# Editing an antibody Fv against acyl carrier protein

Target, acyl carrier protein from Acidobacteriota: MTPTQETIRQTLAPMALAPLPDDEEVSLFEAGVLDSFGLLEAIARLETAFGVKVPDADLVPRRFETLGKIERYFESRRSVAAG

Starting Fv: VH: EVQLQQSGAELVKPGASVKLSCTASGFTFTGSIMHWVKQRPEQGLEWIGRIKPKLGETKYDPKFQGKATITADTSSNTAYLQLSSLTSEDTAVYYCARGRGMEYWGQGTTLTVSS VL: DIVLTQSQKFMSTSVGDRVSVTCKASQNIIILVAWYQQKPGQSPKALIYSASRRFSGVPDRFTGSGSGTDFTLTISNVQSEDLAEYFCQQSNSDVRTFGGGTKLEIK

Co-folded model of the target and the binder:
Amino acid sequence: MTPTQETIRQTLAPMALAPLPDDEEVSLFEAGVLDSFGLLEAIARLETAFGVKVPDADLVPRRFETLGKIERYFESRRSVAAG
Amino acid sequence: EVQLQQSGAELVKPGASVKLSCTASGFTFTGSIMHWVKQRPEQGLEWIGRIKPKLGETKYDPKFQGKATITADTSSNTAYLQLSSLTSEDTAVYYCARGRGMEYWGQGTTLTVSS
Amino acid sequence: DIVLTQSQKFMSTSVGDRVSVTCKASQNIIILVAWYQQKPGQSPKALIYSASRRFSGVPDRFTGSGSGTDFTLTISNVQSEDLAEYFCQQSNSDVRTFGGGTKLEIK
């Protein structure tokens, strides 16, 4: 498990409604981990954890629906923000 | 449609315990959070705690540790609030609410603690 | 516990006016504020979540704003049925807390 994925799981665990899946490609919404009301909260908490801002144009559910998608997004944003 | 039906009003004596109930219908009970909220007229709304039925996890405001016990029965879609060692300070309306946004509220249960 | 302060306990306004209810958090809560309306004799009703998002069925005249520690619920074109007490709530902590409430009177 990468450090980025560890951070994501630690950040989302308190708001999870069901166990976080081991398979990073499982939909968090279909697994019942998050609901539609939780998306903005999840993003806001992840922004704080990674020190990056998610532009409004990027705030679409499909972009963040799996732990893998979240990891890829924030790794790409952290690289840009750090440089 | 999600609906939350709470148990009827209670009149109890100091020192007793009471168990209030909140039954959900119209949606899967275990896929969400159930909250309990106390309201006294001059005190506003006080969050007591919540249960995540699928995880079996509870969390309480420290003010209610030892006073309140929240449980759930997933087979009957019912959450419970047990209040122990009742005093006049426990006289209030108690609400259940469902969802991360607390978007659904029960009708409230009036508890009166009187000698 | 995170303390939410609604400095105005009572507010008075007239139909058609614009009124703002404020909520100040004791620490940074990002955007993790919700607003609830409670009409006399009724259960609370959810209005706003995540600082600025309306729940389904909430009229457009209710708007939320703010981030960090300072949050506002604005009611434009106030209607007589908006007579209620308004509460903010934070969910940044797993222990949720409410503001003390603001009672809105309509003249």

The site includes the target's L17–P19 loop and a helical surface bearing F37, L40, E41, A44 and R45. Numbering is sequential along each chain. All structures and effects on binding come from computation, not experiment. Each round edits the parent, the best design so far, and only predicted improvements carry forward.

## Round 1

True or false: light-chain N92Y costs the Fv some binding.

Prediction: False; it gains binding and is kept. Both versions of this CDR-L3 residue hydrogen-bond to target R45 through the backbone. Heavy-chain K52 adds packing against target A16, but the local contacts do not explain the gain.

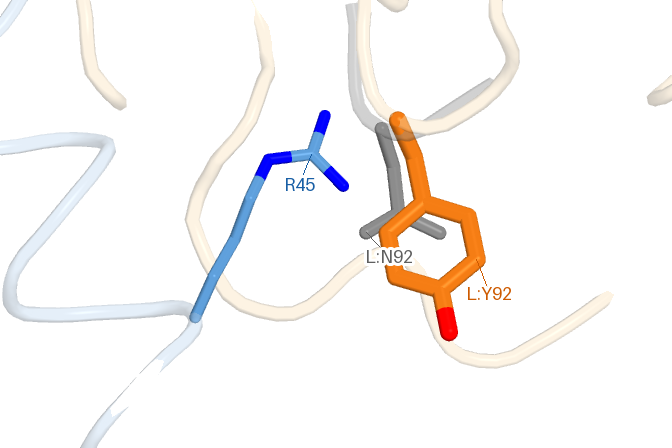
Light-chain N92Y beside target R45, with the old side chain gray, the new one orange and target residues blue. The close-ups each come from a single predicted structure, whose polar contacts are dashed; only those that persist from model to model count as bonds in the text.

## Round 2

Would dropping heavy-chain G31N/K54L with light-chain D94P mean missing a better binder?

Prediction: Yes, keep it; it binds better. In CDR-H2, leucine replaces lysine against target A18, plausibly suiting that nonpolar neighbor. Heavy-chain N31 only grazes the target, and light-chain P94 makes no lasting contact. Heavy-chain R100 gains a salt bridge to target D35. No single edit can be credited.

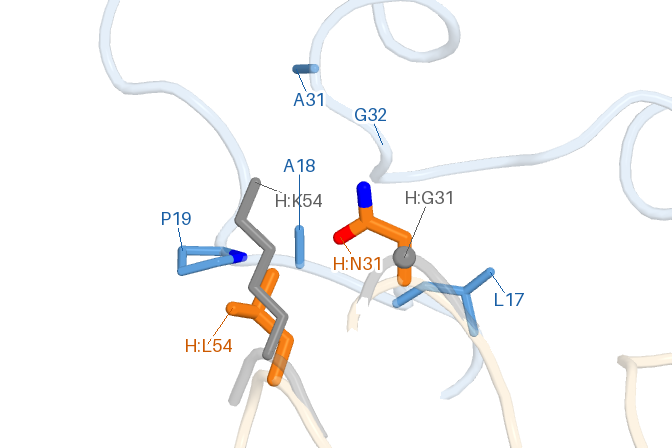
Heavy-chain G31N/K54L near target L17, A18, P19 and G32.

## Round 3

Is heavy-chain P53V/G101I a gain-of-affinity pair?

Prediction: Yes, affinity improves, and both edits stay. In CDR-H3, I101 rests against target F37, where glycine had no side chain to offer. V53 makes no lasting contact, so covering the hydrophobic ring is the likelier, though unproven, cause.

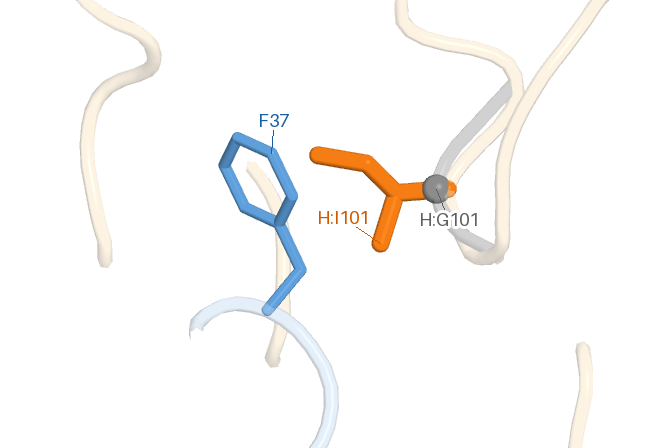
Heavy-chain G101I beside target F37.

## Round 4

Is the Fv a worse binder than the parent after light-chain I31V/Y49H/F55H?

Prediction: No, it binds about the same, and the parent stands. Both histidines keep flat rings against target F37, while the shorter V31 nearly loses target A44. Light-chain R53 gains a salt bridge to target D56 as heavy-chain R100 loses its bridge to target D35, so the effects may cancel.

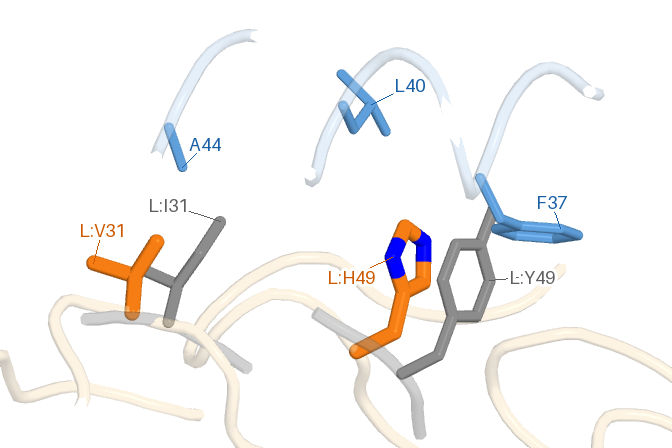
Light-chain I31V/Y49H with target F37, L40 and A44.

## Round 5

After heavy-chain I33V and light-chain I29V/S50G, how well does the Fv bind?

Prediction: Probably better than before, making this the parent. Heavy-chain V33 still meets target L17, and light-chain V29 has no steady contact. Glycine in CDR-L2 largely withdraws from target L40, perhaps making room for light-chain I31 and Y49, which now reach it.

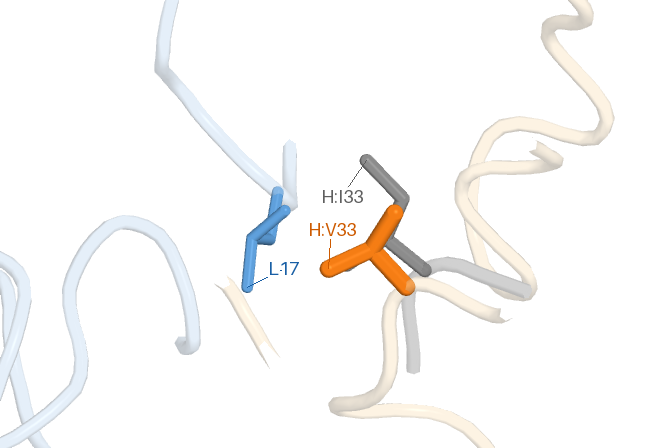
Heavy-chain I33V beside target L17.

## Round 6

True or false: light-chain Y49R binds less tightly than the parent.

Prediction: True, far less tightly. This framework tyrosine lies against target F37 and L40. Arginine keeps only F37, and heavy-chain I101 loses its own contact with that ring. A flexible, charged side chain seems ill suited to this hydrophobic patch.

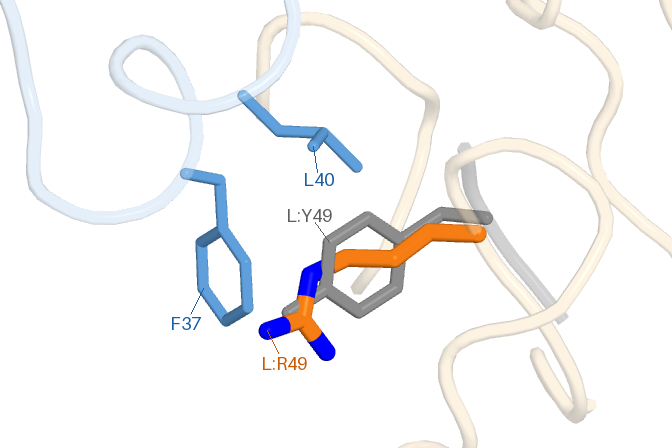
Light-chain Y49R with target F37 and L40.

## Round 7

True or false: heavy-chain N31H/R100A with light-chain S91E costs binding.

Prediction: True, a great deal is lost. The variant cannot be placed reliably, so its contacts are unknown. In the parent, heavy-chain R100 pairs with target D35 and hydrogen-bonds to the backbone of target M15 and V33. Alanine's side chain can do neither, and the new glutamate may also repel target E41.

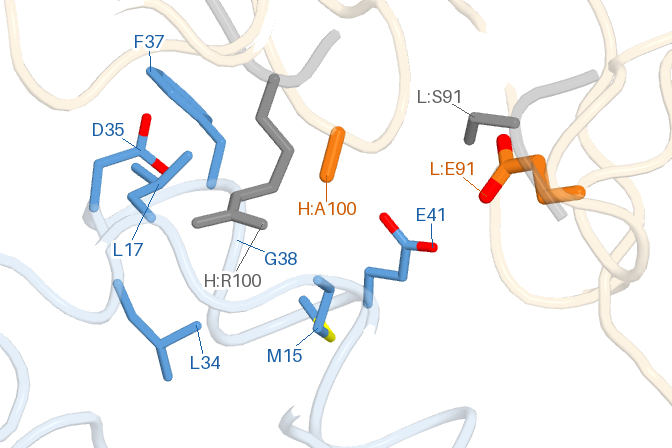
Heavy-chain R100A and light-chain S91E with target M15, D35, F37 and E41.

## Round 8

Would leaving out light-chain Y49I mean missing a better binder?

Prediction: No, drop it; binding declines sharply. Isoleucine touches target F37 but not L40. Heavy-chain I101 also loses target F37, and light-chain I31 loses target L40. Hydrophobicity alone appears insufficient; the ring's shape may support the surrounding packing.

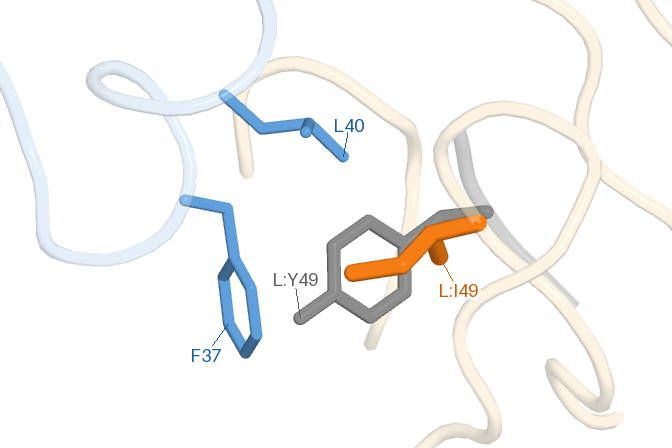
Light-chain Y49I with target F37 and L40.

## Round 9

Does heavy-chain R100M with light-chain I30Q raise affinity?

Prediction: No, it greatly reduces affinity. Methionine nestles among target M15, L17, L34, D35 and G38 but cannot form arginine's salt bridge. Light-chain Q30 trades packing against target R45 for a hydrogen bond to target T48. Losing arginine's polar contacts is a plausible cause, though either edit could contribute.

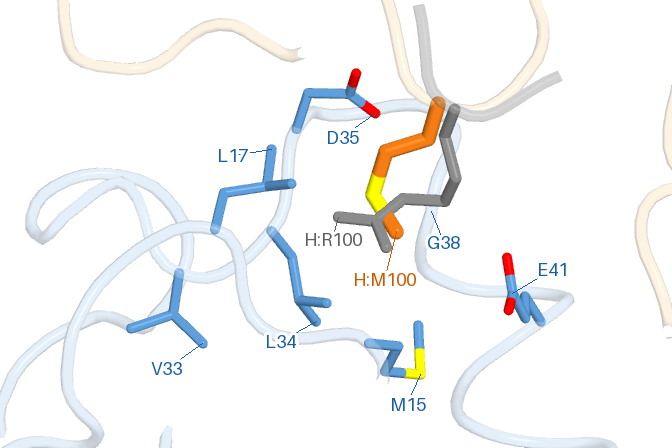
Heavy-chain R100M among target M15, L17, L34, D35 and G38.

## Round 10

Does light-chain L32I/F55Y make a worse binder than the parent?

Prediction: Yes, it binds worse. I32 still meets target E41 and R45, and Y55 still meets target F37. The only contact lost is between light-chain Y49 and target L40, which leaves the decline poorly explained.

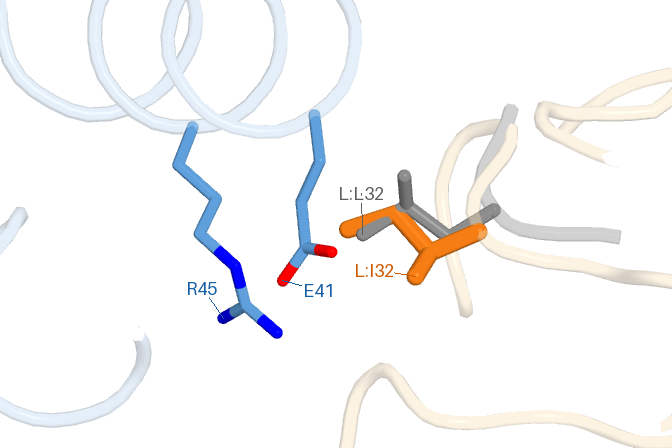
Light-chain L32I with target E41 and R45.

## Round 11

After heavy-chain L54I/E103F and light-chain L32E, how well does the Fv bind?

Prediction: Probably far less well, and no dependable binding geometry emerges. Heavy-chain E103F removes a negative charge near target D35, but light-chain L32E adds one where leucine lay against target E41 and R45. Repulsion from E41 is one possible explanation.

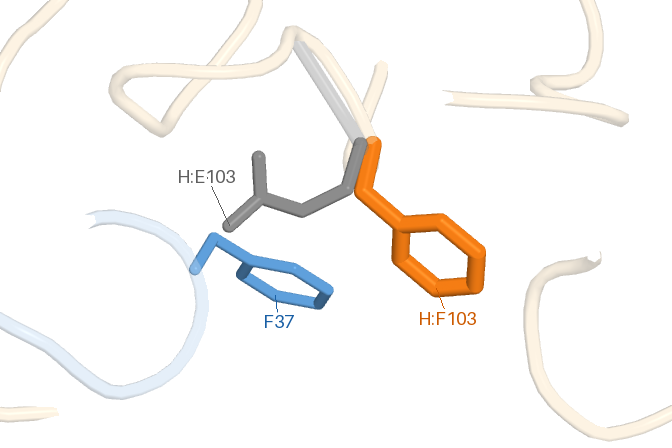
Heavy-chain E103F near target F37, with the variant laid onto the parent's pose.

## Round 12

True or false: heavy-chain L55Y/R100H/I101G binds less tightly than the parent.

Prediction: True, it binds less tightly. Y55 adds a hydrogen bond to the backbone of target A18, and H100 makes one to target E41. However, the salt bridge to target D35 disappears, and G101 scarcely reaches target F37. The new bonds apparently fail to compensate.

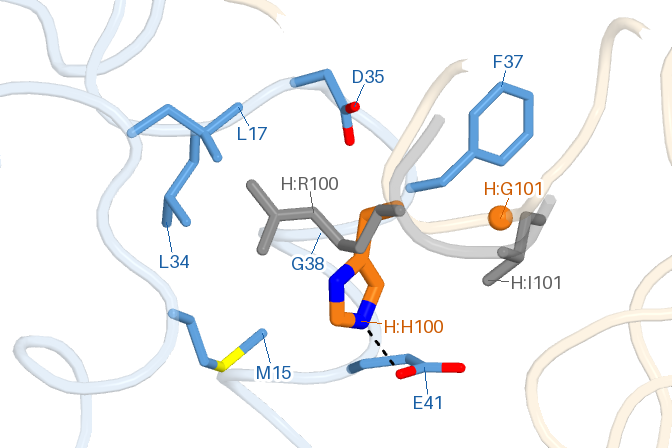
Heavy-chain R100H/I101G with target M15, D35, F37 and E41.

## Round 13

True or false: heavy-chain I101F costs the Fv some binding.

Prediction: False; binding is roughly retained, and the parent stays. Phenylalanine covers target F37 as isoleucine does, while neighboring heavy-chain R100 exchanges contacts with target L17 and V33 for packing against E41. Either bulky hydrophobic residue seems adequate here.

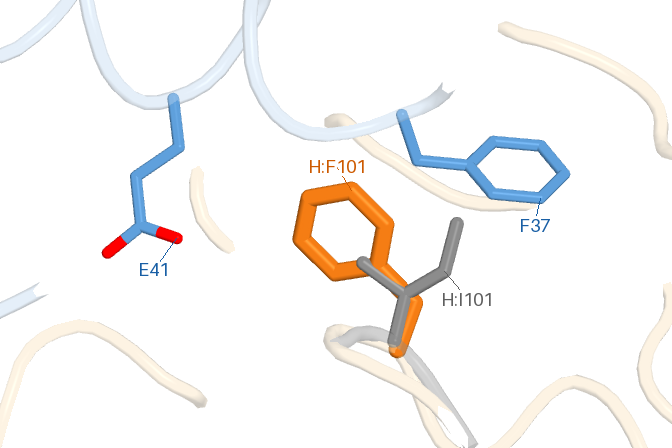
Heavy-chain I101F with target F37 and E41.

## Round 14

Would discarding heavy-chain R100G with light-chain Y49W mean missing a better binder?

Prediction: No, drop it; binding falls steeply. The modelled complex is too uncertain to show contacts. Glycine removes arginine's side-chain bonds, and tryptophan may crowd target F37 and L40, but their effects cannot be separated.

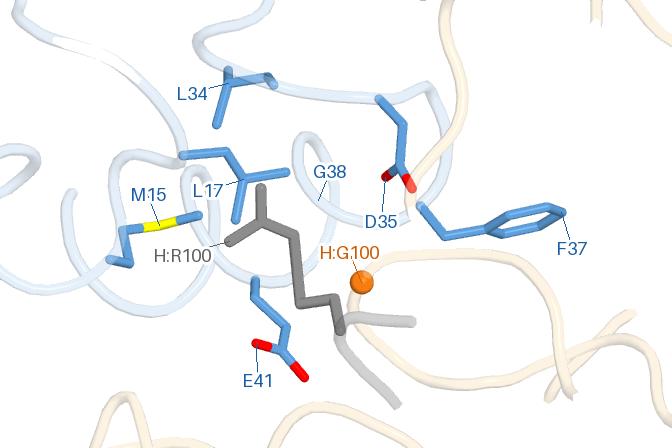
Heavy-chain R100G with target M15, L17, D35 and G38.

## Round 15

Is light-chain Y49I/F55V/Y92Q a gain-of-affinity combination?

Prediction: No, affinity is much lower. I49 again misses target L40, and V55 loses target F37, although Q92 adds a hydrogen bond to target R45. Given round 8, Y49I could account for much of the loss.

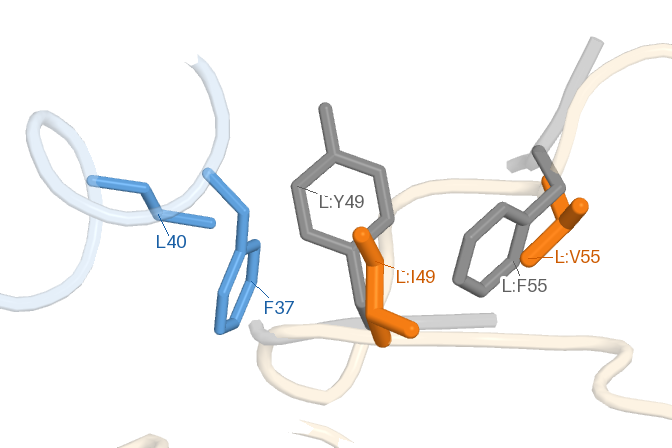
Light-chain Y49I/F55V with target F37 and L40.

## Round 16

Is the Fv a worse binder than the parent after light-chain I31L/Y49I/S91G?

Prediction: Yes, far worse. L31 gives up target A44, I49 gives up target L40, and G91 lacks serine's backbone hydrogen bond to target R45. The accompanying edits do not rescue Y49I.

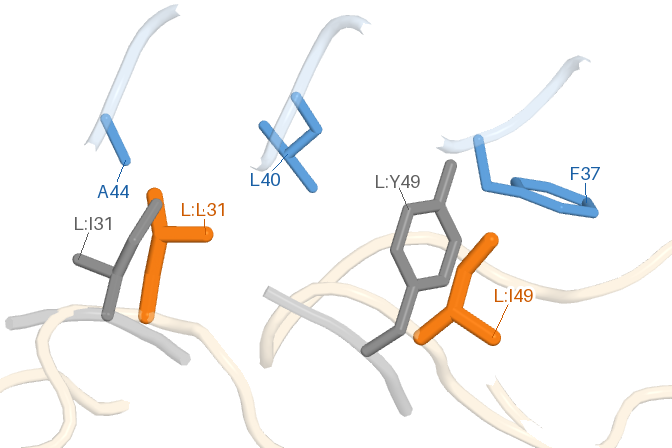
Light-chain I31L/Y49I with target F37, L40 and A44.

## Round 17

After heavy-chain N31K and light-chain I31Y/G50I, how well does the Fv bind?

Prediction: Probably better than before, and the edits are kept. Heavy-chain K31 hydrogen-bonds to the backbone of target E30, whereas asparagine only brushed target L17. Light-chain Y31 leaves target L40, keeps A44 and hydrogen-bonds to E47, while light-chain I50 takes over packing against L40. The longer side chains may all contribute.

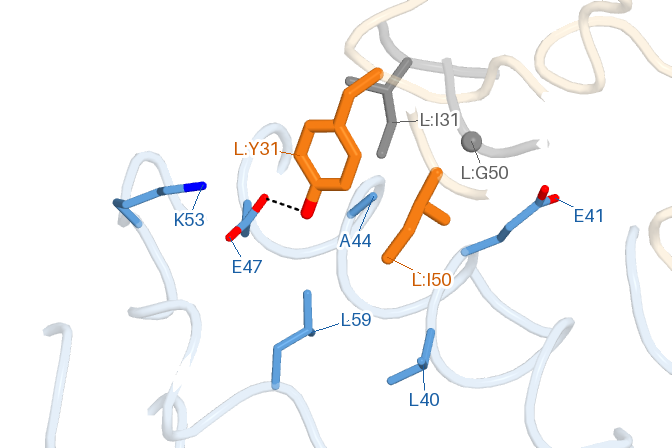
Light-chain I31Y/G50I with target L40, A44 and E47.

## What the target wants

Round 17 gives the best design, predicted to bind far better than the start. Its net edits are heavy-chain G31K/I33V/P53V/K54L/G101I and light-chain I29V/I31Y/S50I/N92Y/D94P.

Final Fv: VH: EVQLQQSGAELVKPGASVKLSCTASGFTFTKSVMHWVKQRPEQGLEWIGRIKVLLGETKYDPKFQGKATITADTSSNTAYLQLSSLTSEDTAVYYCARGRIMEYWGQGTTLTVSS VL: DIVLTQSQKFMSTSVGDRVSVTCKASQNVIYLVAWYQQKPGQSPKALIYIASRRFSGVPDRFTGSGSGTDFTLTISNVQSEDLAEYFCQQSYSPVRTFGGGTKLEIK

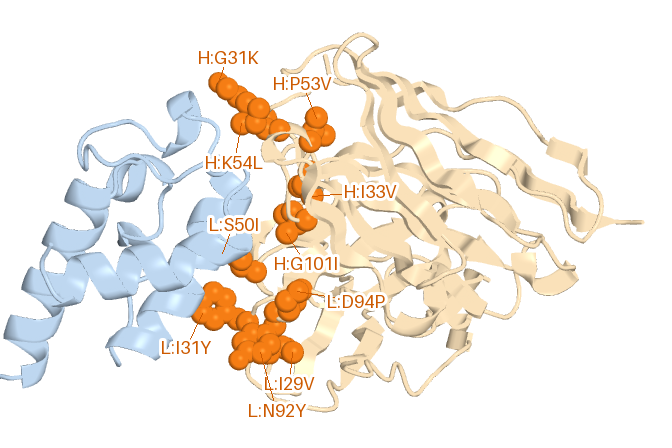
The final complex, with the target pale blue, the Fv pale orange and side chains that differ from the start as orange spheres.

The predictions favor surrounding target F37 with rings at light-chain 49 and 55 and a bulky hydrophobic residue, isoleucine or phenylalanine, at heavy-chain 101. Tyrosine suits light-chain 49, with histidine tolerated in one combination.

They also favor arginine at heavy-chain 100, within reach of target D35 or, in the final design, E41. Every variant replacing it is predicted to bind worse, though each carries other edits.

With less certainty about individual contributions, they favor nonpolar heavy-chain residues 33, 54 and 55 against target L17 and A18, leucine at light-chain 32, and hydrophobic cover for target L40, finally supplied by light-chain I50. At the edges, heavy-chain K31 and K52 and light-chain Y31 provide hydrogen bonds, while the backbone of light-chain 91 and 92 holds target R45.

The predictions argue against arginine or isoleucine at light-chain 49, against trading heavy-chain R100 for a small or uncharged residue and, more tentatively, against adding acidic side chains near target E41.